# Nanobody design review: a bacterial cupin domain-containing protein

Target sequence: MKKNANLYDPSSASLSEEVTETLYVDEWVRIERIISTGQASPEGFWYDQKENEWVCVLEGQGAIQWEDGSTKVLDRGEWVLIPAHVRHRVLSTSATPPCIWLAFFWKC

Starting nanobody (VHH): EVQLVESGGGLVQPGRSLTLSCAASGFTVSTSTMGWYRQAPGKQRELVALIYVTLTDYADSVKGRFTISRDNAKNSIYLQMNSLRPEDTALYYCAKALMGGRLQGEEYYGYWGQGTQVTVSS

Predicted starting complex, target first:
Amino acid sequence: MKKNANLYDPSSASLSEEVTETLYVDEWVRIERIISTGQASPEGFWYDQKENEWVCVLEGQGAIQWEDGSTKVLDRGEWVLIPAHVRHRVLSTSATPPCIWLAFFWKC
Amino acid sequence: EVQLVESGGGLVQPGRSLTLSCAASGFTVSTSTMGWYRQAPGKQRELVALIYVTLTDYADSVKGRFTISRDNAKNSIYLQMNSLRPEDTALYYCAKALMGGRLQGEEYYGYWGQGTQVTVSS
Repeated sequence: MKKNANLYDPSSASLSEEVTETLYVDEWVRIERIISTGQASPEGFWYDQKENEWVCVLEGQGAIQWEDGSTKVLDRGEWVLIPAHVRHRVLSTSATPPCIWLAFFWKC
Repeated sequence: EVQLVESGGGLVQPGRSLTLSCAASGFTVSTSTMGWYRQAPGKQRELVALIYVTLTDYADSVKGRFTISRDNAKNSIYLQMNSLRPEDTALYYCAKALMGGRLQGEEYYGYWGQGTQVTVSS
């Protein structure tokens, strides 16, 4: 599958929903680019993933909230490691500019 | 208003095939995490298959027999069920997740169809 090699190109962004592109996947790792335009997790929604996740913000701003109420606001170039089964949610994402995430997922 | 309408269920003999369809409206299927769940009498609802962007996942019990697919032009997903067994008998639901992601737990899904019955019996 031919892919755009420029992670900063937001031309596929959608105002209505996040857009995710699978950049690579095998039995060990999955790599995604995600473009958000203000989308956030609904109230009461918590991710509880079997995979570890390393995620950074390439453009814009994204905020992650943990179940204990703590938050991390990620500006361009900032990242976080979310271990498997650590409950978290997307608290907010910037719309202008869109929030571009780069995420790596791997099994425990 | 999100709506999911399943169709294609029925009574079939073991070893036969069925195709389930789920017509979606109020959102775009191609940018959503979508799943097929099933519930047999007296059992908890379980994931059968999910589709998320280019990724698909299947329950171990259906791998190699069932295939989830998407038709973006019809804004629909499908479940091709081959080599059906009596233990596949269940009410099958189409579901849409609340967020993007590879989401296997039913708690991640906020929109559900009414279900279509599949009965596999001699």

The site on the cupin combines a strand surface, including T20, T22, R30 and E32, with loops carrying E17, A40 to P42, and F45 to E51. In the starting nanobody, CDR1 reaches target E17 and CDR2 lies against the strands. CDR3 covers the loops around target P42, F45 and Y47.

All structures and binding effects here are computed, not measured. Residues are numbered sequentially along each chain, without an antibody numbering scheme. Each trial is compared with the parent sequence, meaning the best design up to that point.

## 1. M99→Y

Honestly, the M99→Y mutant looks like a step backward in predicted binding. In the parent sequence, this CDR3 methionine lies against target A40, S41, P42 and F45. With tyrosine, the nanobody has no reliable modelled placement, perhaps because a rigid ring cannot follow the loop as a flexible chain does. M99 stays.

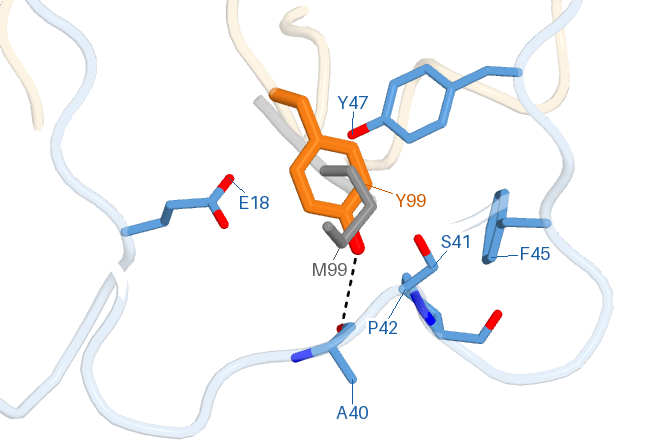
M99→Y beside target A40, S41, P42 and F45, with the old side chain gray, the new one orange and target residues blue. Dashes in these pictures mark polar contacts in a single prediction; the discussion ignores those that don't recur across predictions.

## 2. T54→V/G100→P

Relative to the parent sequence, T54→V/G100→P makes the nanobody a better predicted binder. In CDR2, valine replaces a hydrogen bond to target T22 with packing on the same residue. In CDR3, proline keeps the backbone hydrogen bond to target Y47, adds contact with target E18 and may stiffen the loop. Neither mutation is tested alone, so the credit belongs to the pair, and both are carried forward.

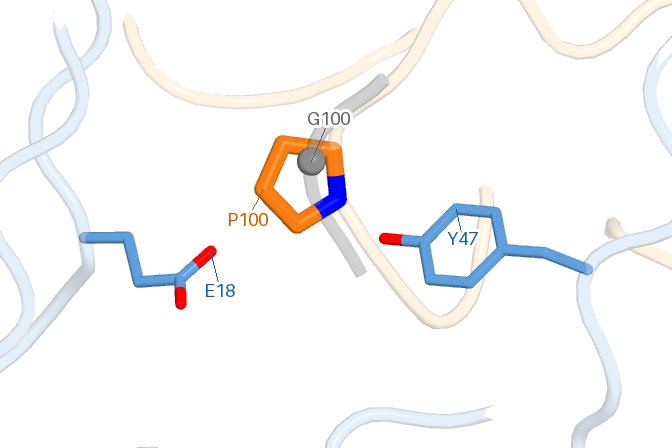
G100→P with target E18 and Y47.

## 3. L98→Y/Y108→F

For the L98→Y/Y108→F variant, predicted affinity falls sharply. In the parent's CDR3, L98 rests on target P42 and F45, while Y108 touches target F45 and hydrogen-bonds to the backbone of target D48. The mutations enlarge the first side chain and strip the hydroxyl from the second. The resulting complex is too uncertain to show which matters, and neither is kept.

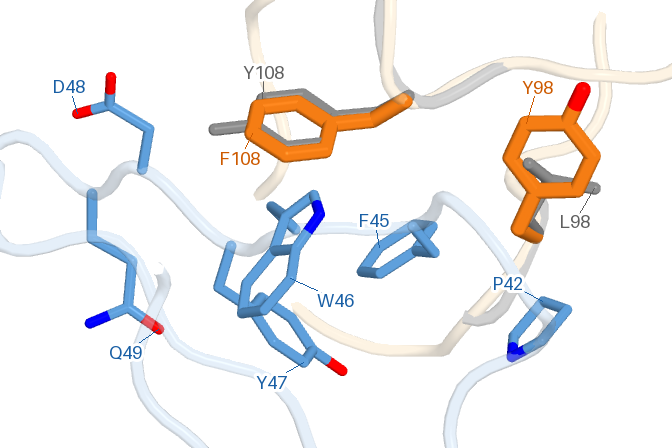
L98→Y/Y108→F laid onto the parent's pose, near target P42, F45 and D48.

## 4. L98→Y

Predicted affinity for L98→Y: essentially unaltered. Tyrosine keeps the contact with target F45 but gives up the one with target P42. Since the ring is tolerated alone, the loss in trial 3 probably comes from Y108→F or from the combination. The parent sequence retains L98.

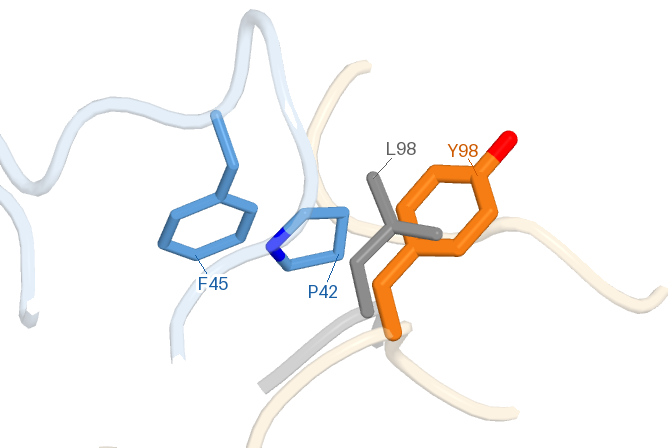
L98→Y next to target P42 and F45.

## 5. Y52→K

Y52→K: a far worse binder in the prediction. This CDR2 tyrosine hydrogen-bonds to target T20 and E32 and also packs against E32. Lysine could in principle pair with the glutamate, yet no dependable binding geometry emerges. A positive charge seems a poor substitute for a ring holding a hydroxyl in place, and Y52 stays.

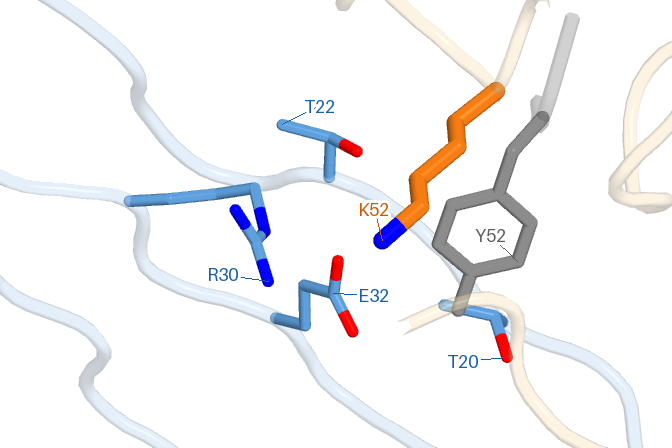
Y52→K among target T20, T22, R30 and E32.

## 6. T31→N

The T31→N mutant looks like a large improvement in predicted binding. Threonine at this CDR1 position hydrogen-bonds to target E17, whereas asparagine sits against target V19. Trading a hydrogen bond for a packing contact does not by itself explain so large a gain. N31 joins the parent sequence.

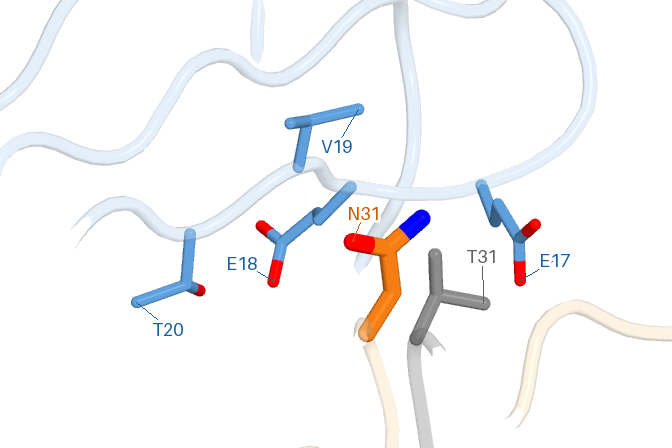
T31→N alongside target E17, E18, V19 and T20.

## 7. L103→T

Relative to the parent sequence, L103→T makes the nanobody a much poorer predicted binder. The CDR3 leucine leans on target Y47, while the shorter, more polar threonine finds no lasting contact.

The effects spread. Binder Y108 exchanges its hydrogen bond to the target's D48 backbone for packing on target W46 and a hydrogen bond to target R87. Binder V53 loses target T20, and binder Q104 loses its hydrogen bond to target K50. The leucine may help seat the whole interface, and it is retained.

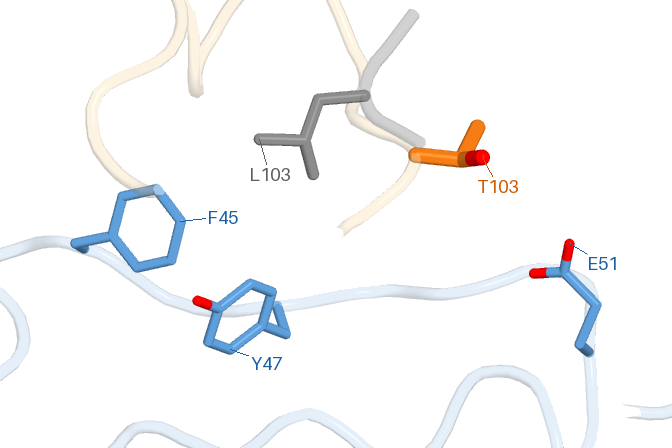
L103→T near target F45, Y47 and E51.

## 8. M99→I

For the M99→I variant, computed affinity drops steeply. Isoleucine still meets target P42, F45 and Y47, but not A40 and S41, which the parent's methionine also reaches. Binder T28 loses its backbone hydrogen bond to target E17 as well. Hydrophobicity alone appears insufficient here, with methionine's long, unbranched shape the likely advantage. The mutation is dropped.

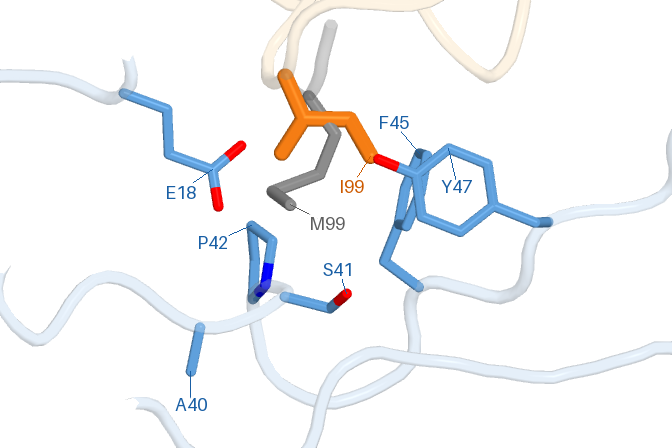
M99→I with target A40, S41, P42, F45 and Y47.

## 9. N31→L/L103→W

Predicted affinity for N31→L/L103→W: severely compromised. In the parent sequence, N31 contacts target V19 and L103 contacts target Y47. With a nonpolar side chain in the first position and a bulky indole in the second, the nanobody cannot be placed with confidence. Either mutation could be responsible, and both are discarded.

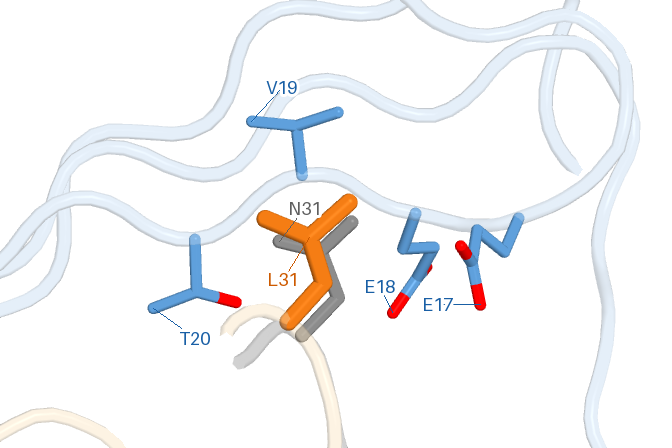
N31→L beside target E17, E18, V19 and T20.

## 10. M99→F/Y108→F

M99→F/Y108→F: a much weaker binder, as modelled. A stiff ring replaces the methionine that spans target A40 to P42, F45 and Y47, and binder position 108 loses the hydroxyl suited to bonding with the target's D48 backbone. No trustworthy pose results. The outcome is consistent with trials 1 and 3, but it cannot be divided between the mutations. The parent sequence stands.

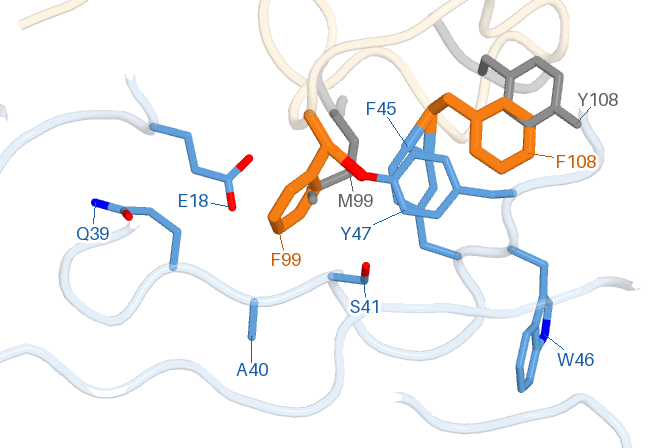
M99→F/Y108→F among target A40, S41, F45, W46 and Y47.

## 11. Y52→R

Honestly, the Y52→R mutant looks like a long step backward in predicted affinity. In the current parent, the tyrosine packs against target E32 and hydrogen-bonds to it. Arginine, like lysine, leaves the binding mode unresolved. One possible reason is that nearby target R30 makes this patch less welcoming to a cation than the glutamate suggests. Y52 remains.

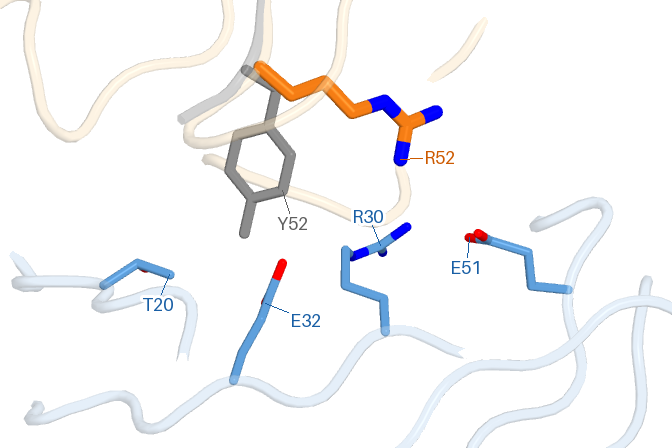
Y52→R laid onto the parent's pose, with target T20, R30, E32 and E51.

## 12. N31→I

Relative to the parent sequence, N31→I makes the nanobody a poorer predicted binder. Isoleucine packs against target E17, whereas asparagine meets target V19. Both threonine and isoleucine branch close to the backbone and both trail asparagine, so shape may matter here, although the contacts do not settle the question. N31 is kept.

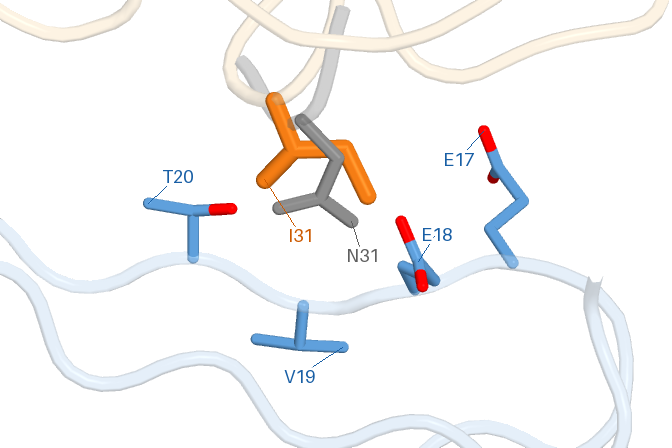
N31→I along the target stretch from E17 to T20.

## 13. V53→N

For the V53→N variant, predicted affinity rises. Valine at this CDR2 position only rests against target T20, while asparagine hydrogen-bonds to target T20 and T22. Binder Y52 and P100 also gain packing on T20. An amide can both donate and accept hydrogen bonds, which plausibly suits these neighbouring threonines on the strand. N53 is carried forward.

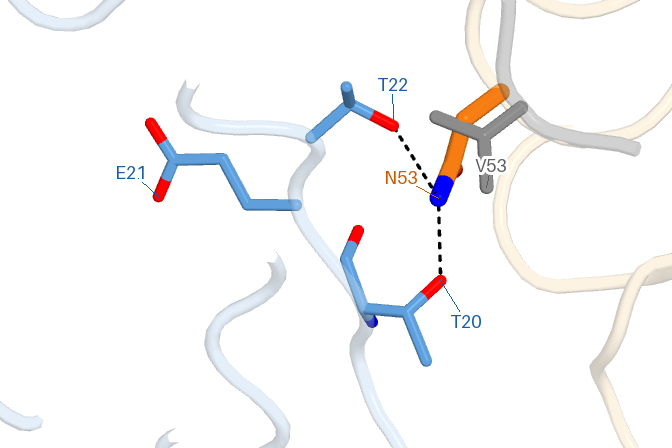
V53→N facing target T20, E21 and T22.

## 14. Y52→Q

Expected affinity for Y52→Q: heavily compromised. The parent's tyrosine now packs against and hydrogen-bonds to target T20 and E32, but glutamine only grazes them. Binder N53 also loses its hydrogen bond to target T20, and binder T28 its hydrogen bonding to target E17. Glutamine is polar but apparently lacks the reach and bulk for this position, so it is not adopted.

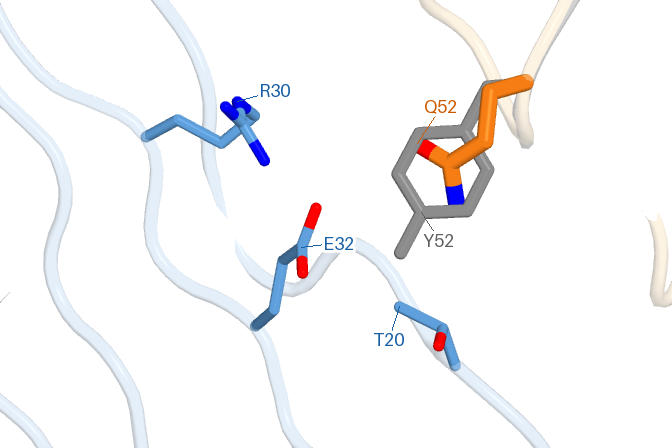
Y52→Q near target T20, R30 and E32.

## 15. M99→E

M99→E: a far worse predicted binder. Methionine's packing across target A40, S41, P42, F45 and Y47 gives way to no consistent contact, and binder Q104 loses its hydrogen bond to target K50. Glutamate has a similar length, but its charge is probably costly to bury against this largely nonpolar patch. M99 stays.

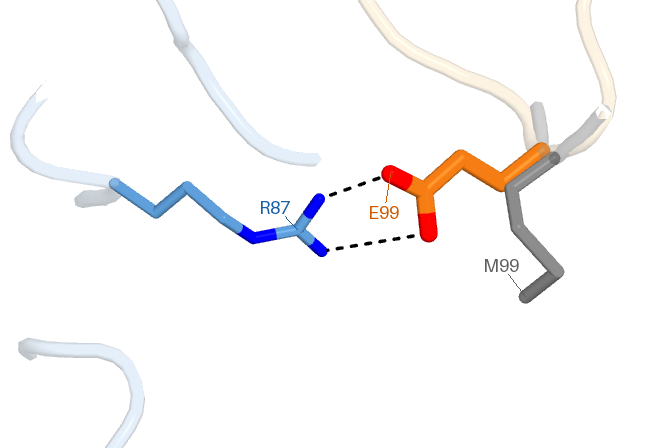
M99→E with the parent binder laid onto the variant's pose and target R87 drawn.

## 16. Y108→I

The Y108→I mutant looks like a step backward in modelled binding. Isoleucine preserves the packing on target F45, but the hydrogen bond to the target's D48 backbone disappears. This suggests that tyrosine contributes through its hydroxyl as well as its ring, in keeping with the double mutants that contain Y108→F. Y108 is retained.

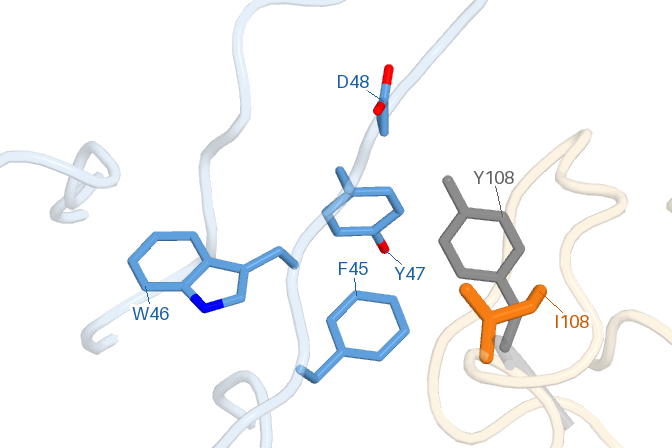
Y108→I beside target F45, W46, Y47 and D48.

## 17. Y52→F

Relative to the parent sequence, Y52→F makes the nanobody a poorer predicted binder. The ring still lies on target T20, but its hydrogen bonds and its packing on target E32 are gone. Binder N53 shifts its T20 hydrogen bond to that residue's backbone, and binder P100 loses contact with T20. The penalty is milder than with lysine, arginine or glutamine, suggesting that ring and hydroxyl each contribute. Y52 stays.

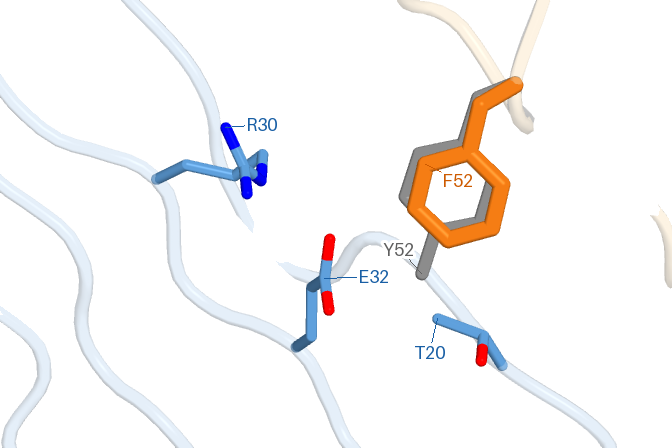
Y52→F with target T20, R30 and E32.

## What this target wants from a binder

The best design overall comes from trial 13. It carries T31→N/V53→N/T54→V/G100→P, has a confidently modelled interface and is predicted to bind far better than the start.

Final sequence: EVQLVESGGGLVQPGRSLTLSCAASGFTVSNSTMGWYRQAPGKQRELVALIYNVLTDYADSVKGRFTISRDNAKNSIYLQMNSLRPEDTALYYCAKALMPGRLQGEEYYGYWGQGTQVTVSS

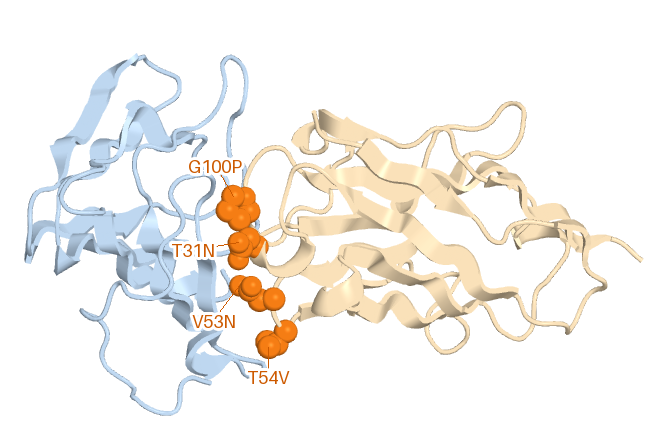
The whole final complex, with the target pale blue, the binder pale orange and the side chains that differ from the start as orange spheres.

Against the target's strands, the predictions favor tyrosine at binder position 52, engaging target T20 and E32, and asparagine at 53, hydrogen-bonding to target T20 and T22. In CDR1 they favor asparagine at 31, next to target V19, for reasons that remain unclear. Binder V54 and P100 are supported as a pair.

Against the target's loops, they favor nonpolar side chains of particular shapes: flexible binder M99 across target A40 to P42, F45 and Y47, and binder L103 on target Y47. Binder Y108 combines packing on target F45 with a hydrogen bond to the target's D48 backbone, while binder position 98 accepts leucine or tyrosine. Binder R102 forms a salt bridge with target E51 but sits near the like charge of target R30, and its net value is untested.

The predictions argue against charge or loss of the phenol ring at binder position 52, and against aromatic, branched or acidic replacements at 99. They also disfavor a small polar residue at 103 and giving up the tyrosine at 108.